# Fitting a helical minibinder to thioredoxin

How can a small helical protein grip a surface made largely of loops? This site on thioredoxin posed that problem, offering a tryptophan, prolines and aliphatic side chains beside acidic groups and polar backbone. A partner had to cover the greasy parts without stranding the polar ones away from water.

The target sequence: MSDLVIEANSDNFGKIIEQGISLVDFWAPWCGPCKMQVPILEELAAETRDEARILKVNVDEAEDVAMKYGIQAIPTLILFKDGREVRRFVGVQSGESLANAITAQS

The 70-residue starting binder: QREELLEELEALIAFLRREKGLSGMMLRFLEFEYEYFRSGEDGEALDEKVREMFEQLEDIREYIREKRRR

Here is the predicted structure of the unmutated complex.
Amino acid sequence: MSDLVIEANSDNFGKIIEQGISLVDFWAPWCGPCKMQVPILEELAAETRDEARILKVNVDEAEDVAMKYGIQAIPTLILFKDGREVRRFVGVQSGESLANAITAQS
Amino acid sequence: QREELLEELEALIAFLRREKGLSGMMLRFLEFEYEYFRSGEDGEALDEKVREMFEQLEDIREYIREKRRR
Repeated sequence: MSDLVIEANSDNFGKIIEQGISLVDFWAPWCGPCKMQVPILEELAAETRDEARILKVNVDEAEDVAMKYGIQAIPTLILFKDGREVRRFVGVQSGESLANAITAQS
Repeated sequence: QREELLEELEALIAFLRREKGLSGMMLRFLEFEYEYFRSGEDGEALDEKVREMFEQLEDIREYIREKRRR
């Protein structure tokens, strides 16, 4: 597991996203496509470490967070700026697509 | 095939509603997928999503088997 992708849960999610740019991957262990997203996020985190934080949230362990943001399918990624959702992606996303979205918010 | 997928989703949803200790988010997401595929318009894009969903159902069934082994 890469130390660059931050594990977020109900206890720390709000604090992490409240300032700056955060990209959050909502996933679950029973989600096959979610496994495809992991290496993309690890590379993205290394490439964007000065621009954004990359987080992952296990929906089974943080149901309240998943419900709060209306997650209806996984993987779903949400881009936050200063605590506000600014973009949402449903399904596996390329690193280029996510990096471009992060840069657009910088 | 969409009709076959809906039958499999319905069966899995019914199973998860009866079983305790499995993921509540799994059940919720499968219910959303059922409604999506039940109400969706036919077309090439939907056909591809049907194929992807069958693959996801295989992953989910394997997860359930692993969780229920003693």

All structures and binding changes here came from a model's assessment of each interface, and none was measured. Each mutant was built on, and compared with, the best design so far, which we'll call the template. Residues belong to the binder unless assigned to the target.

## F32D/Y63F

Phe32, in helix 2, rested against target Gln72, while Tyr63, in helix 3, covered target Pro29 and Trp30. Applied to this binder, F32D/Y63F yielded a far looser predicted binder. The model could not place it reliably. Burying aspartate's charge or losing tyrosine's hydroxyl may have been costly, but the pair could not be separated.

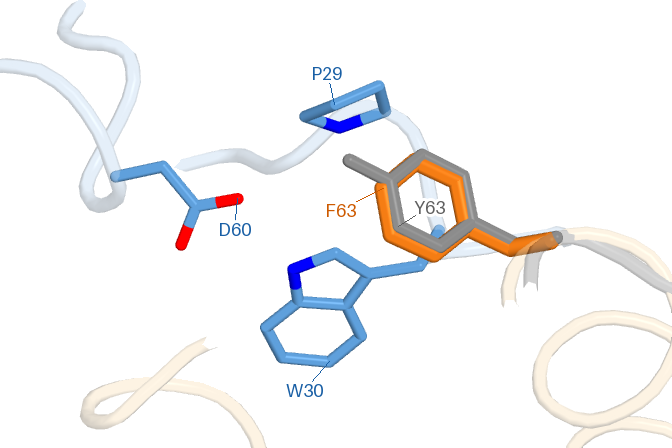
Y63F overlaid on the template's pose, with the old side chain gray, the new one orange, and target Pro29, Trp30 and Asp60 blue. Here and below, any dashes link polar atoms that lie close in one sampled model; the text counts only contacts that most of the models share.

## I60F/Y63R

Ile60 shared target Trp30 with Tyr63, its neighbour on helix 3. Predicted affinity after I60F/Y63R was sharply reduced. No dependable pose emerged. Perhaps phenylalanine crowded the tryptophan, or flexible, charged arginine was a poor substitute for a flat ring.

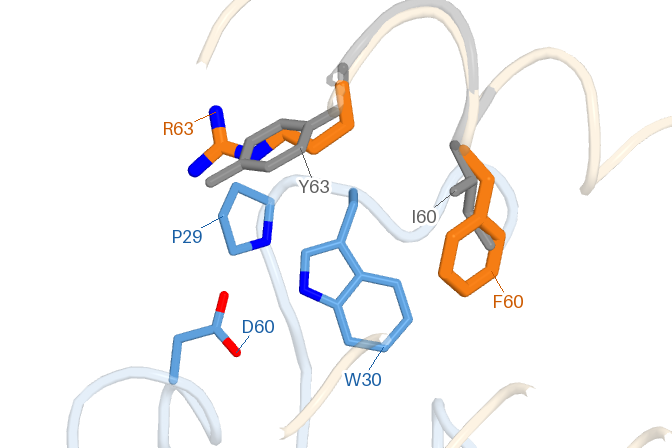
I60F/Y63R overlaid on the template's pose, near target Pro29, Trp30 and Asp60.

## R28Y/F32I

On helix 2, Arg28 only grazed target Met67, and Phe32 lay against target Gln72. In this model, R28Y/F32I appeared to leave the binder better at binding the target. Tyr28 now nestled against that methionine, and Ile32 kept the glutamine contact. Aromatic rings pair well with methionine's polarizable sulfur, a plausible explanation, although neither swap was tested alone. This mutant became the template.

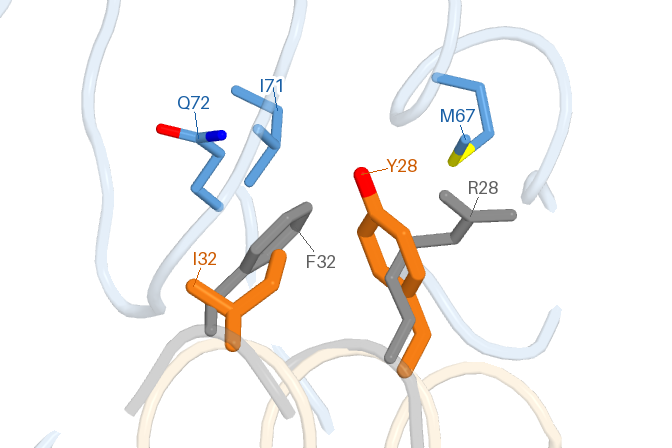
R28Y/F32I beside target Met67, Ile71 and Gln72.

## E33K/R38K/Q56D

In helix 2, Glu33 brushed target Ala73 and Arg38 had no lasting contact; in helix 3, Gln56 leaned on target Pro33. Introduced into the template, E33K/R38K/Q56D produced no net change in predicted binding. The replacements kept their predecessors' roles, though Phe29 lost touch with target Ala73. These positions seemed to tolerate the altered charges, and the template stayed.

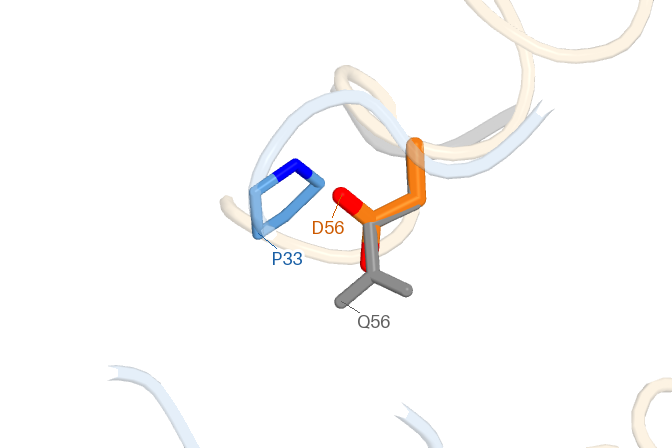
Q56D beside target Pro33.

## S23T/E33L

Ser23, in the loop before helix 2, hydrogen-bonded to target Trp30 and Asp60, while Glu33 skimmed target Ala73. All told, the S23T/E33L mutant was predicted to bind far more weakly. Its placement was uncertain, so contacts could not explain why such modest swaps cost so much.

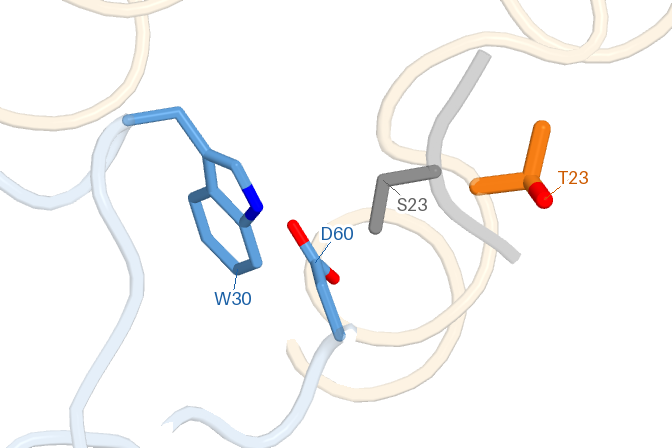
S23T overlaid on the template's pose, near target Trp30 and Asp60.

## E7A/F29M

Glu7, in helix 1, lay outside the interface. Phe29, in helix 2, sat at its centre, touching target Trp30 and the target loop from Ile71 to Ile74. Mutant E7A/F29M showed essentially no change in computed affinity and was not kept. Met29 held the loop but lost the tryptophan, suggesting that a long, pliable hydrophobic chain could do much of the ring's job.

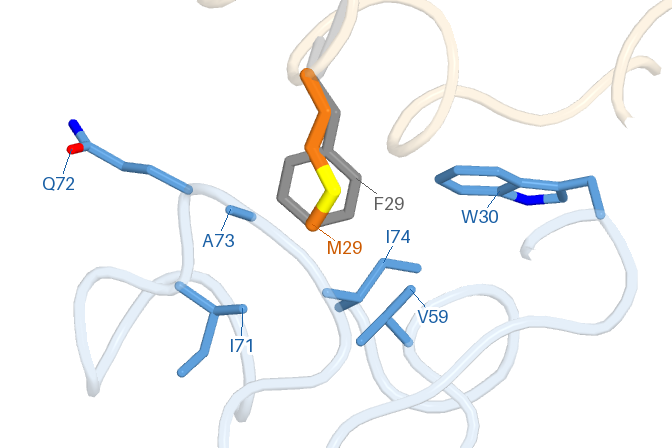
F29M among target Trp30, Val59 and Ile71 through Ile74.

## S23D/M25F/F29V

Ser23 bonded to target Trp30 and Asp60, Met25 in helix 2 lay on target Val59 and Glu63, and Phe29 spanned the centre. Applying S23D/M25F/F29V yielded a much looser binder in the prediction.

Asp23 had no stable partner, possibly repelled by target Asp60. Phe25 spread across target Val59, Ala66, Met67 and Ile71, its backbone hydrogen-bonding to target Glu63, but Val29 reached only target Trp30. Broader packing at one position apparently did not make up for losses at the others.

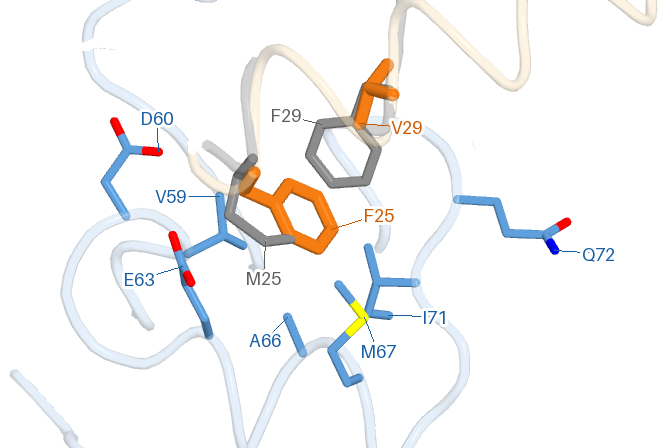
M25F/F29V with target residues including Val59, Glu63, Ala66, Met67 and Ile71.

## G24S/G40A/A45E

Gly24, at the start of helix 2, just reached target Glu63; Gly40 in a loop and Ala45 in helix 3 made no consistent contact. After G24S/G40A/A45E, predicted affinity improved. The contacts did not explain it, since Ser24 still only grazed the glutamate and the others stayed off the target. Replacing flexible glycines might have steadied the fold. All three swaps entered the template.

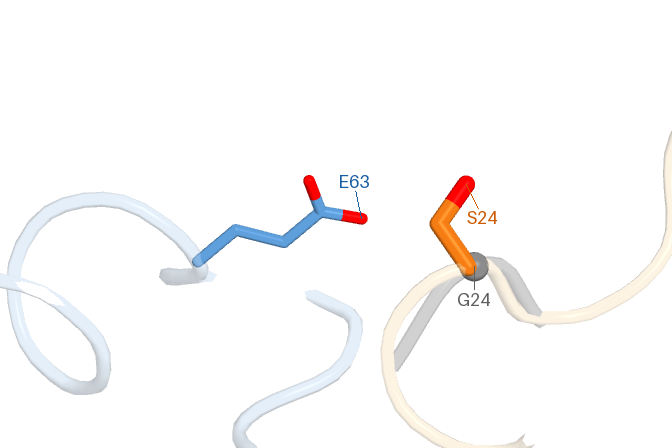
G24S beside target Glu63.

## S23K/M25K/I60L

In this template, Ser23 bonded to target Asp60, Met25 covered target Val59 and Glu63, and Ile60 met target Trp30. In the model, S23K/M25K/I60L appeared to leave the binder far worse at binding. It had no trustworthy pose. Lysines can look attractive beside acidic residues, but Lys25 may have put charge against the nonpolar valine, and leucine's different branching could also have mattered.

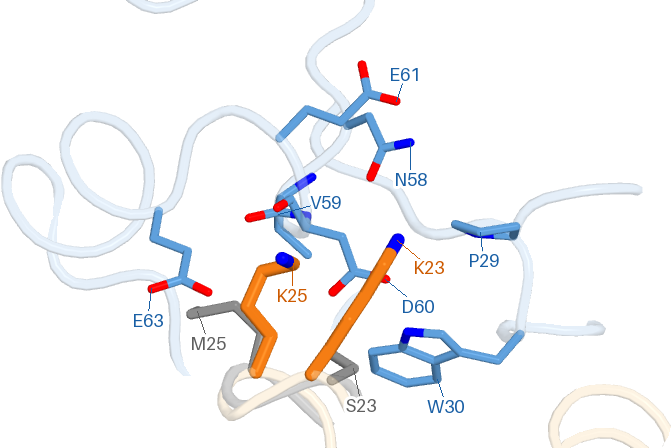
S23K/M25K overlaid on the template's pose, near target residues including Trp30, Val59, Asp60 and Glu63.

## E4R/K20P/V50I

Glu4 in helix 1, Lys20 in a loop and Val50 in helix 3 all lacked a regular target partner. Introducing E4R/K20P/V50I produced no net change in modelled binding. The new residues stayed out of the interface too, which probably explained the indifference. The template stood.

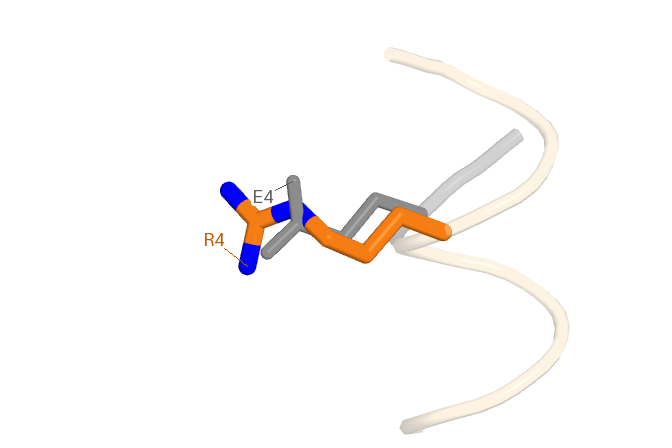
E4R, with no target residue near enough to draw.

## S23Y/S24R/D59Q

Ser23 bonded to target Asp60, Ser24 brushed target Glu63, and Asp59 in helix 3 rested on target Gly32. Overall, the S23Y/S24R/D59Q mutant was expected to bind about as well as the template, which was retained.

Yet much had changed. Arg24 formed a salt bridge with target Glu63, Gln59 and Tyr28 hydrogen-bonded to the target backbone at Gly32 and Ile71 respectively, and Phe29 reached target Val59. Tyr23, however, lost serine's bond. Gains and losses may have cancelled; exposed polar bonds also often earn little, because they replace bonds to water.

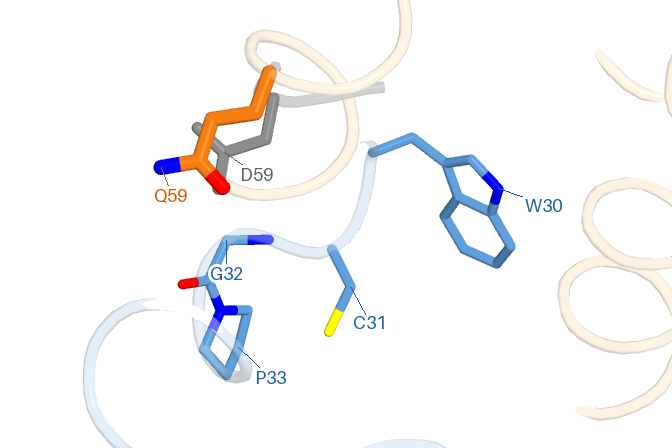
D59Q beside target Trp30, Cys31, Gly32 and Pro33.

## S24R/M26R/Y63W

Ser24 skimmed target Glu63. Met26, in helix 2, touched target Trp30, as did Tyr63, which also met target Pro29. Mutant S24R/M26R/Y63W showed a loss in computed affinity.

Arg24 made its salt bridge again, Arg26 and Trp63 kept the old partners, and Ser23 gained a hydrogen bond to target Trp30. However, Ile60 came off that tryptophan, and Phe29 left target Ala73. The bulkier residues may have disturbed their neighbours' fit.

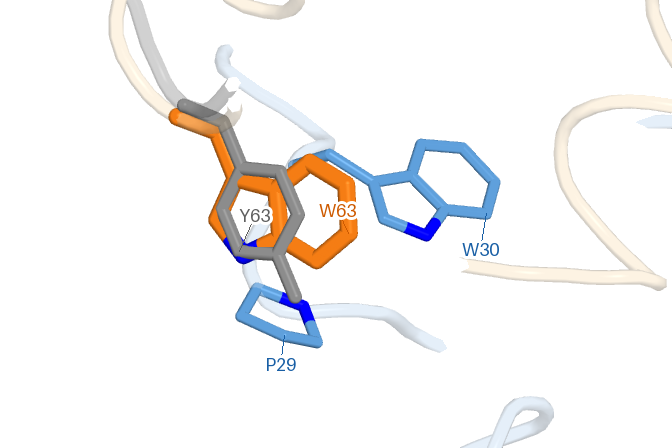
Y63W beside target Pro29 and Trp30.

## F29H/Q56L/I60Y

Phe29 linked target Trp30 with the target's Ile71 loop, Gln56 touched target Pro33, and Ile60 flanked the tryptophan. Applied to the template, F29H/Q56L/I60Y yielded a far looser predicted binder. The model found no convincing arrangement. Polar histidine at the greasy centre and an oversized Tyr60 were both reasonable suspects.

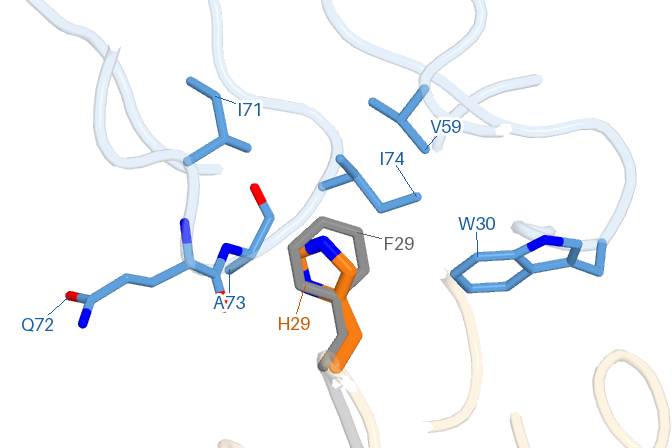
F29H overlaid on the template's pose, among target Trp30, Val59 and Ile71 through Ile74.

## M25W/Y63I

Met25 sat on target Val59 and Glu63, and Tyr63 on target Pro29 and Trp30. Modelled affinity after M25W/Y63I was greatly reduced. The pose was too doubtful to assign contacts. Both replacements were hydrophobic, so the likely lesson was that shape mattered as well as greasiness.

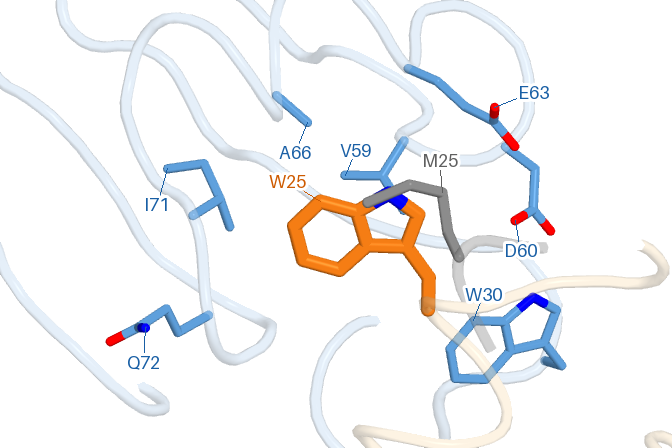
M25W with target residues including Val59, Glu63, Ala66 and Ile71.

## S23R/I32R/E33Y

Ser23 bonded to target Asp60, Ile32 lay against target Gln72, and Glu33 had no persistent contact in this template. In the model, S23R/I32R/E33Y appeared to leave binding no better or worse, and it was not adopted.

Arg23 merely grazed target Glu63, while Arg32 kept target Gln72. Tyr33 covered target Ala73, and Phe29 reached target Val59. New hydrogen bonds joined Tyr33 and Tyr28 to the target backbone at Ile74 and Ile71 respectively, and Met25's backbone to target Asp60. These additions perhaps offset the missing serine bond.

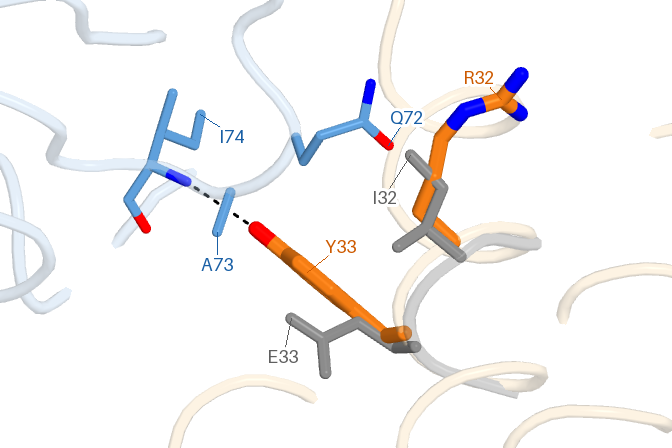
I32R/E33Y beside target Gln72, Ala73 and Ile74.

## G43S/V50I

Neither Gly43, in a loop, nor Val50, in helix 3, engaged the target steadily. Introduced into the template, G43S/V50I produced no net change in predicted binding and was set aside. Both replacements remained uninvolved, and removing a glycine seemed to bring no automatic benefit.

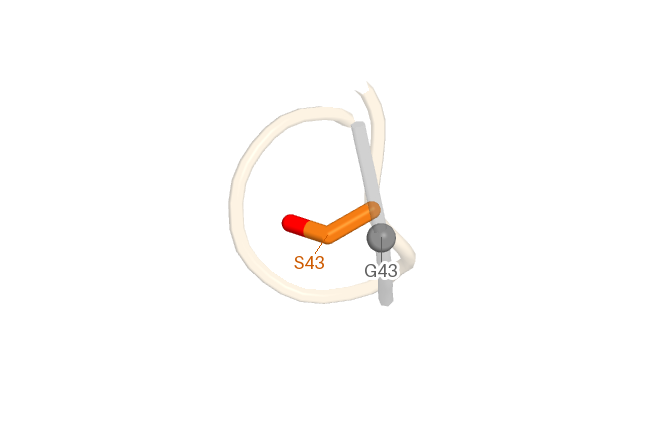
G43S, with no target residue near enough to draw.

## The design carrying G24S/R28Y/F32I/G40A/A45E

The best design combined R28Y/F32I with G24S/G40A/A45E. It was predicted to bind far better than the starting binder, with a confidently modelled interface.

Its sequence: QREELLEELEALIAFLRREKGLSSMMLYFLEIEYEYFRSAEDGEELDEKVREMFEQLEDIREYIREKRRR

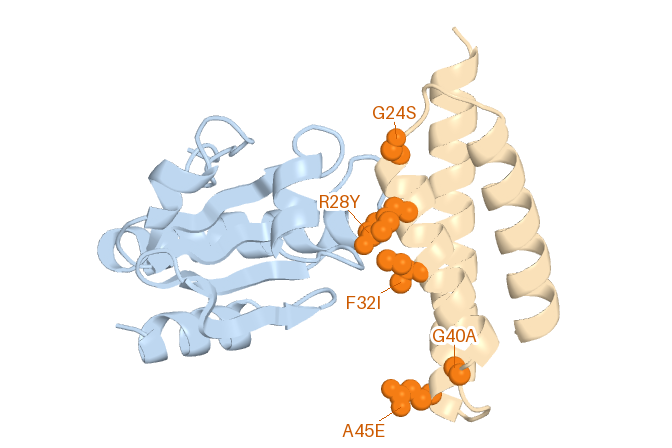
The whole final complex, with the target pale blue, the binder pale orange, and side chains differing from the start as orange spheres.

So what did this target want? The predictions favored well-fitted, largely nonpolar side chains around target Trp30: Met26, Phe29, Ile60 and Tyr63. Position 29 also needed to reach the target's Ile71 loop, as phenylalanine and methionine both did. Alongside, they favored flexible Met25 on target Val59 and aromatic Tyr28 on target Met67.

The rim appeared more forgiving. Isoleucine or arginine served at position 32, and glutamine or aspartate at 56 and 59. Small, polar Ser23 suited target Asp60, and mutants that replaced it broke even only when they also gained contacts elsewhere.

Because swaps came in groups, the warnings remained inferences. Still, every mutant that altered Met25, Met26, Ile60 or Tyr63 lost predicted affinity, as did those with valine or histidine at 29 or aspartate at 32. The predictions favored preserving the shape of that hydrophobic patch and keeping added charge and bulk out of it.